A methionine with hydrophobic and polar neighbours, flanked in sequence by an asparagine and a second methionine, marks the binding site on the target, the HTH-type transcriptional repressor YtrA from Planctomycetaceae. A 92-residue minibinder was mutated against this site, and each round was compared with the baseline, the best design up to that point. No experiment underlies these structures or outcomes; all are computed predictions.

Target sequence: MQRDSLQFQVSPTSGIPIYRQIMDQVRALIAGGKAQPGDVLPSVRQMAADLGVNMMTVSKAYAKLEAEQVVERARGKGMVIAAALPSGSIGQRQDEIRPHLEPGVVRGRQLGLSDGQILDVVKELLRDTNHE

Starting binder sequence: SVPAFRARLSGELAALIEEAAALVAQLAGLRGTEEGRRAYREISDTLAALRFFRERTFEREPYDQAQLAYVEGEFDQVQRELDAATAFIRSQ

Predicted structure:
């Protein structure tokens, strides 16, 4: 390997779905600087073989990472770490999501929802996007 | 034969994708409840995983008989998930 390959491991007994463990490890490698934009992920088959897990589980993790723009397709290379990675302070990252949340808050108020009722929807969305 | 087994599984994968897509369309109308939203997301995730698998793995790599048998087992599991979603829809 021209550098150490990206290393992954899963715990079937952790209580966290395996596809989420894969996704979290990709994010941790990025945050720790061990995975950088353009770095190539193992193929679905290779990852499944390395971890001893179903290829559908790996496909789910990769598809979700792609939908979240954490990874992207690179012609001739397969799946790679996306060029436009999230960065910045917590406040800067909060500011990035503000224009995505604001229309929902405005619409919720137009429909007569209380602050608590709007917050309940957000809590439900957070729970659902973290589904196990 | 291996080529025939692969061809049959390719057909099964296409059928699973078509069925999952149809279920997503039906579940879209059931998102008024938490249960319906959960089912919608689960089958949408499965559809995305199947399409990803077809495009990035199954269509791009050779498979021997043992590997095809393993894939068939995974497709059986997906079919059971789709059957459960069908049952949920019928109960609505």
């Amino acid at each position: 390997m021209q550098r150490d390959s990206l290393q992954f491991q899963v715990s079937p007994t952790s209580g966290i779905p395996i596809y989420r463990q894969i996704m979290d490890q990709v994010r941790a490698l990025i945050a720790g600087g061990k995975a950088q934009p353009g770095d190539v992920l193992p193929s679905v088959r290779q990852m499944a073989a390395d971890l001893g897990v179903n290829m559908m589980t790996v496909s789910k993790a990769y598809a979700k990472l792609e939908a979240e723009q954490v990874v992207e397709r690179a012609r001739g290379k397969g799946m790679v770490i996306a060029a436009a990675l999230p960065s910045g302070s917590i406040g800067q990252r909060q500011d990035e999501i503000r224009p995505h949340l604001e229309p929902g808050v405005v619409r919720g108020r137009q429909l007569g929802l209380s602050d608590g009722q709007i917050l309940d929807v957000v809590k439900e969305l957070l729970r659902d996007t973290n589904h196990e | 034969s291996v080529p025939a087994f692969r061809a049959r599984l390719s057909g099964e994968l296409a059928a699973l994708i078509e069925e999952a897509a149809a279920l997503v369309a039906q579940l879209a109308g059931l998102r008024g409840t938490e249960e319906g939203r959960r089912a919608y997301r689960e089958i949408s995730d499965t559809l995305a995983a199947l399409r990803f698998f077809r495009e990035r793995t199954f269509e791009r790599e050779p498979y021997d008989q043992a590997q095809l048998a393993y894939v068939e087992g995974e497709f059986d599991q997906v079919q059971r998930e789709l059957d459960a979603a069908t049952a949920f829809i019928r109960s609505q």

In the starting model, binder helix 2 lay along the target helix bearing Met55, Met56, Ser59 and Ala63. The following binder loop met target Arg45, and helix 3 reached target Asn54 and Met55.

## Round 1: Thr57Met

Thr57Met, in binder helix 2, was predicted to be strongly deleterious. Threonine had packed against target Val44, and methionine extended to Arg45 as well. Binder Ala49 gained a backbone hydrogen bond to target Ser59, but Glu61 lost its packing on target Arg45 and Pro62 its backbone hydrogen bond to it. The longer side chain probably crowded the binder loop.

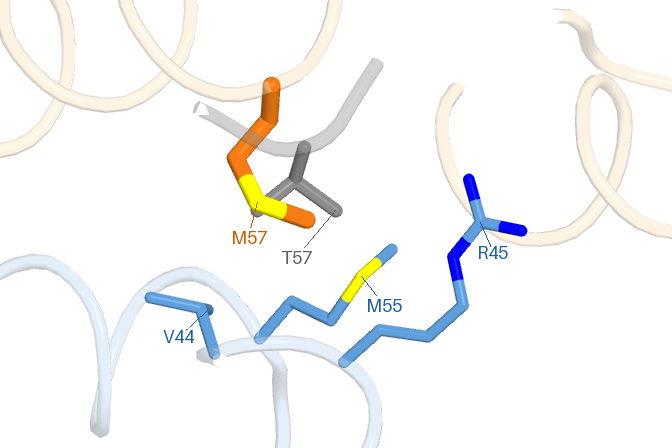
Thr57Met near target Val44, Arg45 and Met55, with the old side chain in gray, the new one in orange and target residues in blue. Here and below, any dashes link polar atoms that lie close in one sampled model; the description keeps to bonds found in a majority of the models.

## Round 2: Arg6Tyr

Arg6Tyr, in binder helix 1, was predicted to be beneficial and entered the baseline. Neither side chain made lasting contact with the target, so the contacts do not explain the gain. An effect on the binder's own fold was possible.

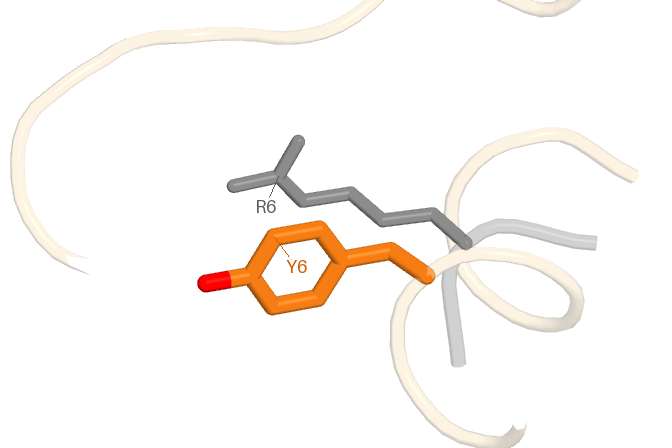
Arg6Tyr, with no target residue near enough to be drawn.

## Round 3: Glu74His

With Glu74His, in binder helix 3, predicted binding was greatly reduced. Glutamate had packed on target Asn54, Met55 and Met56 and hydrogen-bonded to the backbone of the methionines, whereas histidine packed on and hydrogen-bonded to Asn54 alone. Backbone NH groups at the start of a helix lack partners within it, and a carboxylate probably satisfied them better than an imidazole could.

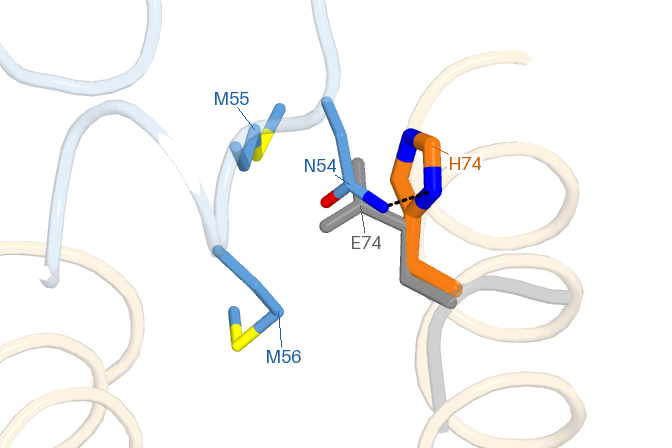
Glu74His near target Asn54, Met55 and Met56.

## Round 4: Phe53Tyr and Glu74Arg

The combination of Phe53Tyr and Glu74Arg scored far below the baseline. Phe53, in binder helix 2, had rested on target Met55 and Met56, whose backbone Glu74 engaged. The mutant could not be placed reliably on the target. A hydroxyl on a hydrophobic contact or a reversed charge at the helix start could each have been responsible.

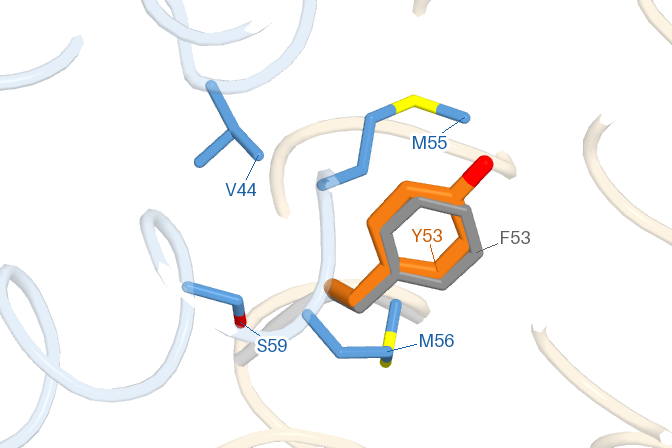
Phe53Tyr near target Val44, Met55, Met56 and Ser59.

## Round 5: Glu61Tyr

Glu61Tyr, in the binder loop, was predicted to weaken binding sharply. Glutamate had packed on target Arg45 and formed a salt bridge with it. Tyrosine retained only the packing, and binder Tyr63 lost its own contact with that arginine. A bulky, neutral ring appeared to be a poor substitute for the carboxylate.

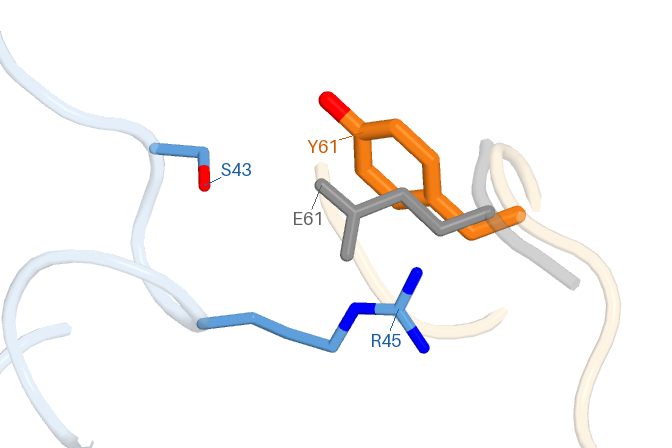
Glu61Tyr near target Ser43 and Arg45.

## Round 6: Thr57Ser

Thr57Ser was predicted to strengthen binding and was carried forward. Serine still packed on target Val44, while binder Glu61 gained a hydrogen bond to target Ser43, and binder Tyr63 and Val71 came to rest on target Met55. Removing a methyl group may have let the loop and helix 3 settle closer, consistent with the crowding inferred for methionine.

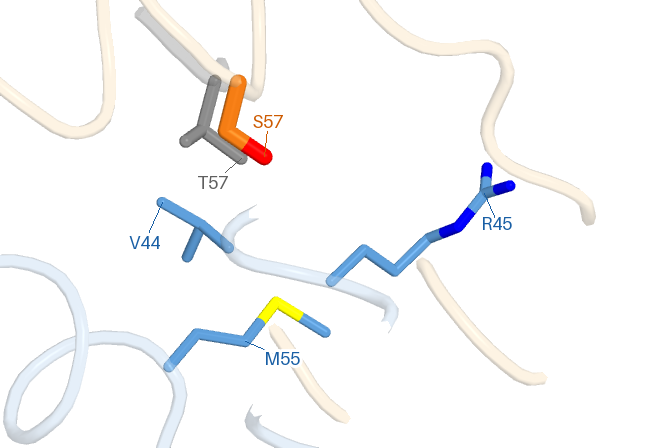
Thr57Ser near target Val44, Arg45 and Met55.

## Round 7: Gln67Leu

Predicted binding was essentially unchanged by Gln67Leu, in binder helix 3, and the baseline stood. Leucine packed on target Arg45 as glutamine had, suggesting that the amide was dispensable. The salt bridge from binder Glu61 to that arginine disappeared at no evident cost, so this ion pair alone probably did not account for the value of Glu61.

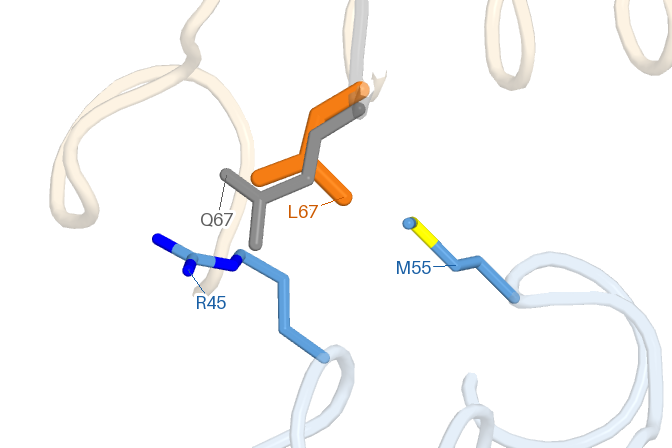
Gln67Leu near target Arg45 and Met55.

## Round 8: Phe53Tyr and Glu61Trp

Together, Phe53Tyr and Glu61Trp were predicted to be highly deleterious. Binder Phe53 had covered target Met55 and Met56, and Glu61 had hydrogen-bonded to target Ser43 and the Arg45 backbone, besides pairing with the arginine's charge. No dependable binding arrangement emerged for the mutant. Given round 5, an aromatic residue at position 61 could have sufficed, leaving the effect of Phe53Tyr unresolved.

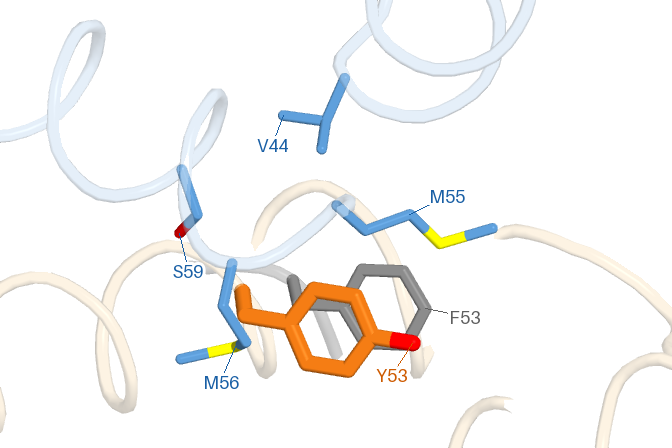
Phe53Tyr near target Val44, Met55, Met56 and Ser59.

## Round 9: Tyr63Thr

Tyr63Thr, in the binder loop, scored below the baseline. The tyrosine had packed against target Arg45 and Met55, whereas threonine only grazed the arginine. The short side chain was probably unable to span the distance between them.

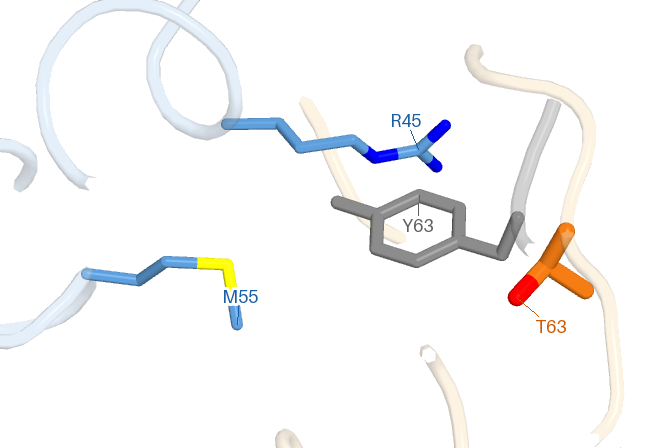
Tyr63Thr near target Arg45 and Met55.

## Round 10: Glu74Phe

A large reduction in predicted binding followed Glu74Phe. Phenylalanine preserved the packing on target Asn54 and Met55 but could not form glutamate's hydrogen bonds to the Met55 and Met56 backbone. As with histidine, the result pointed to those bonds as the main contribution of this position.

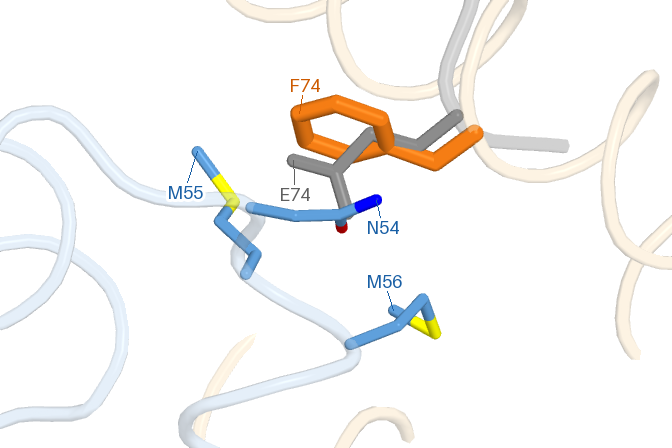
Glu74Phe near target Asn54, Met55 and Met56.

## Round 11: Tyr63Leu and Gln67Asp

Tyr63Leu with Gln67Asp was predicted to weaken binding considerably. Leucine lost the contact with target Met55 and scarcely reached Arg45. Aspartate kept glutamine's packing on that arginine and added a salt bridge, but binder Glu61 lost its salt bridge and Pro62 its backbone hydrogen bond to the same residue. The new acid may have competed with the loop, although its effect could not be separated from loss of the ring.

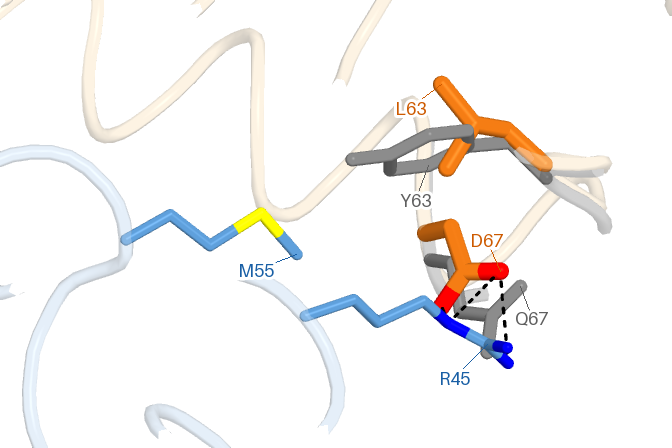
Gln67Asp and Tyr63Leu near target Arg45 and Met55.

## Round 12: Ser57Ala and Glu61Gln

Predicted binding was reduced by Ser57Ala with Glu61Gln. Alanine still packed on target Val44, but glutamine lost the polar contacts with target Ser43 and Arg45 and only brushed the latter. Binder Tyr63 and Val71 also left target Met55. Loss of the carboxylate was a plausible cause, though the missing serine hydroxyl may have contributed.

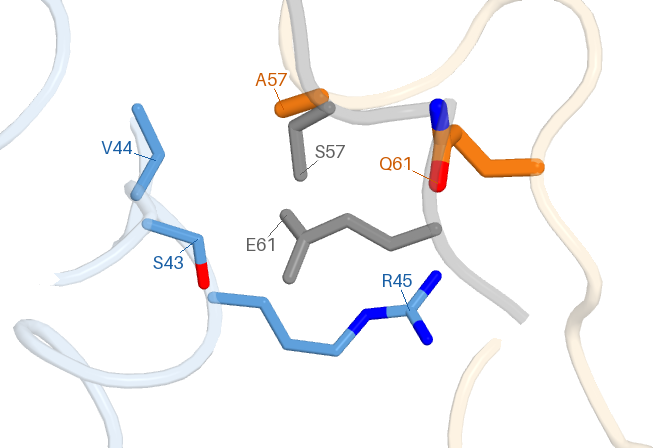
Glu61Gln and Ser57Ala near target Ser43, Val44 and Arg45.

## Round 13: Arg56Met and Phe75Leu

Arg56Met with Phe75Leu scored above the baseline, and both mutations were retained. In binder helix 2, Arg56 had pressed against target Arg73, bringing like charges together. Methionine kept that packing without the charge and also reached target Gly78 and Met79. In helix 3, Phe75 had made marginal contact with target Met56, and leucine made no persistent contact. Relief of repulsion and broader packing offered a likely explanation, but neither mutation was tested alone.

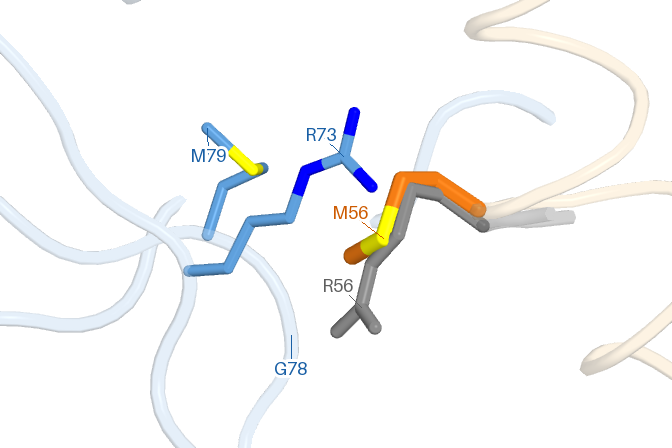
Arg56Met near target Arg73, Gly78 and Met79.

## Round 14: Tyr63Phe

Tyr63Phe was predicted to be neutral and was not adopted. Phenylalanine reproduced the packing on target Arg45 and Met55, although binder Gln67 lost contact with Arg45 and binder Arg41 lost a salt bridge to target Glu132. Taken with the threonine and leucine variants, this suggested that the ring mattered more than its hydroxyl.

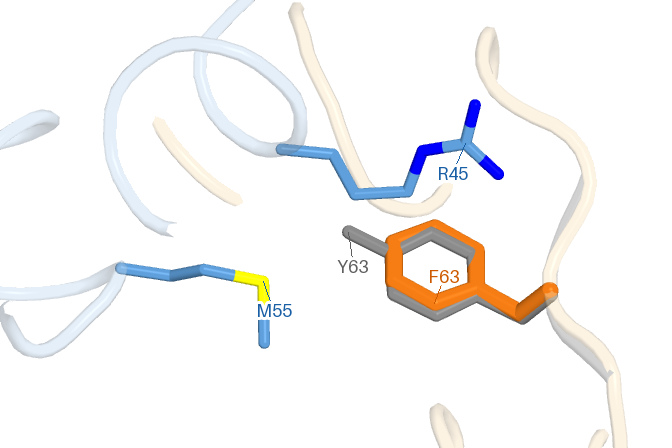
Tyr63Phe near target Arg45 and Met55.

## Round 15: Phe52Trp and Glu74Asp

The pairing of Phe52Trp and Glu74Asp was predicted to be deleterious. In binder helix 2, tryptophan kept phenylalanine's packing on target Val44, Ser59, Tyr62, Ala63 and Met79 and added a hydrogen bond to Glu66. Aspartate hydrogen-bonded to target Asn54 and the Met55 backbone but no longer reached Met56.

Binder Phe53 gained contact with target Val44, while binder Met56 left target Gly78 and Met79, and Glu61 lost its hydrogen bond to the target Arg45 backbone. Either the larger ring or the shorter acid could have shifted the fit.

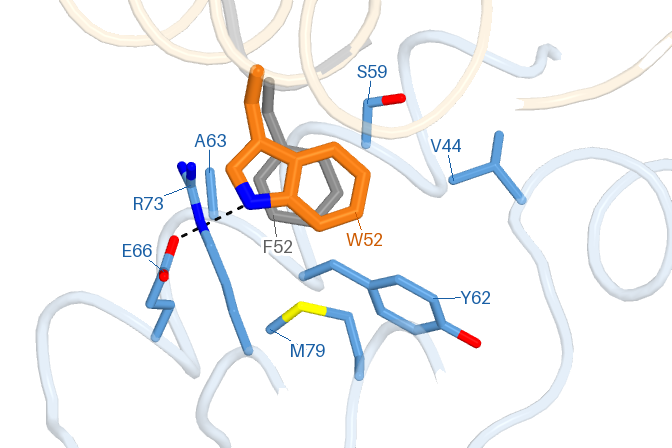
Phe52Trp near target Val44, Ser59, Tyr62, Ala63, Glu66, Arg73 and Met79.

## Round 16: Phe52Ala

Phe52Ala scored far below the baseline. Of the pocket that phenylalanine had filled, alanine only skimmed target Ser59 and Ala63. Binder Met56 exchanged target Gly78 for Tyr62, and binder Asp45 and Glu55 gained packing on target Lys64 and Arg73, respectively. These adjustments apparently could not compensate for the vacated, largely hydrophobic pocket.

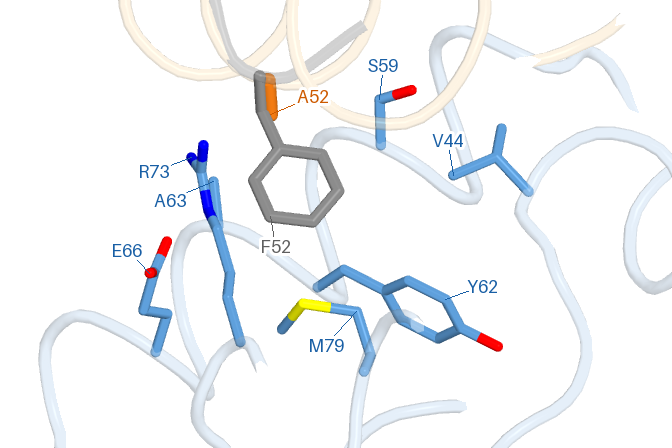
Phe52Ala near target Val44, Ser59, Tyr62, Ala63, Glu66, Arg73 and Met79.

## Round 17: Gln67Tyr

Gln67Tyr left predicted binding about the same, and glutamine was kept. The new ring packed on target Met55 as well as Arg45, while binder Tyr63 lost both contacts, suggesting that one ring had taken over from the other. Binder Asp64 gained a salt bridge to target Arg45, and Tyr70 engaged target Met55 and the Val53 backbone, but binder Arg41 lost its pairing with target Glu132.

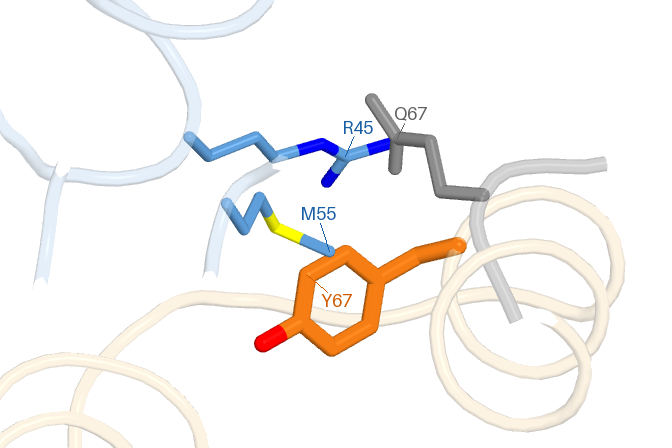
Gln67Tyr near target Arg45 and Met55.

## Round 18: Ala48Glu and Phe52Arg

Predicted binding was severely reduced by Ala48Glu with Phe52Arg, both in binder helix 2. Ala48 had lain lightly against target Ala63, beside the pocket occupied by Phe52, and the mutant yielded no trustworthy model of the complex. Placing a charge in that pocket was probably unfavorable, though a contribution from the glutamate could not be excluded.

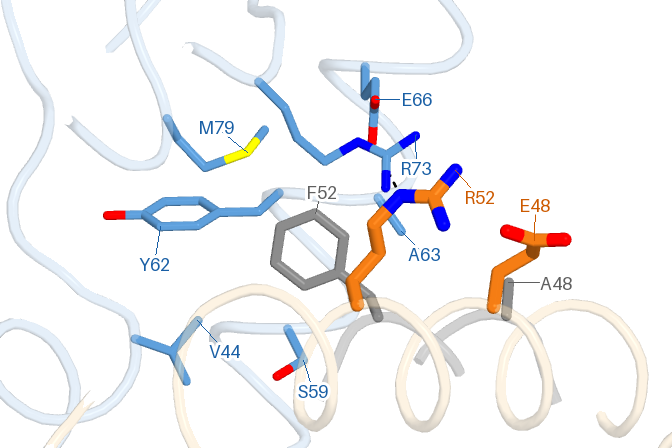
Phe52Arg and Ala48Glu near target Val44, Ser59, Tyr62, Ala63, Glu66, Arg73 and Met79.

## Final design and requirements of the site

The best design was the baseline from round 13, carrying Arg6Tyr, Arg56Met, Thr57Ser and Phe75Leu. It scored far above the starting binder, and its interface was predicted with confidence.

Final binder sequence: SVPAFYARLSGELAALIEEAAALVAQLAGLRGTEEGRRAYREISDTLAALRFFREMSFEREPYDQAQLAYVEGELDQVQRELDAATAFIRSQ

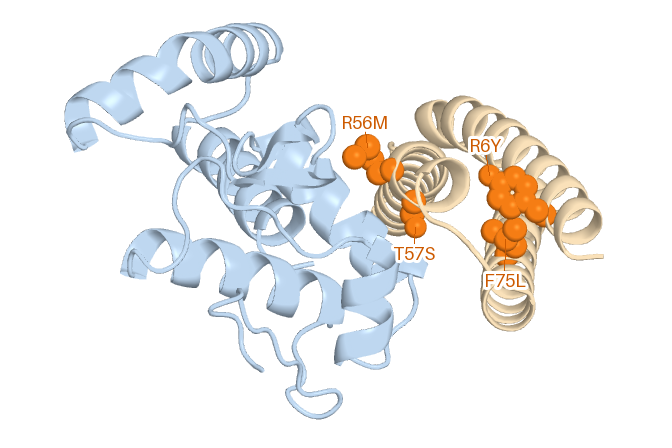
The final complex, with the target in pale blue, the binder in pale orange and side chains that differ from the start as orange spheres.

The predictions favored phenylalanine at binder position 52, filling the pocket around target Val44, Tyr62 and Met79, and glutamate at position 74, reaching the backbone of target Met55 and Met56. Around target Arg45, they favored glutamate at binder position 61, which hydrogen-bonded to Ser43 and the arginine's backbone, and an aromatic ring at position 63 spanning Arg45 and Met55. Binder position 67 tolerated glutamine, leucine or tyrosine.

Serine was preferred at binder position 57, against target Val44. Uncharged methionine at position 56 appeared to suit target Arg73 and Met79, although it was assessed only alongside Phe75Leu. Binder Phe53 covered target Met55 and Met56 but was never mutated alone. At the periphery, binder Arg41, Asp45 and Glu55 paired with target Glu132, Lys60 and Lys64, and Arg73, respectively.

The predictions disfavored emptying the pocket at binder position 52, adding bulk at 57, replacing the glutamates at 61 or 74 with rings, and shortening the side chain at 63. Added hydrogen bonds or salt bridges brought no predicted benefit when these central contacts were disturbed.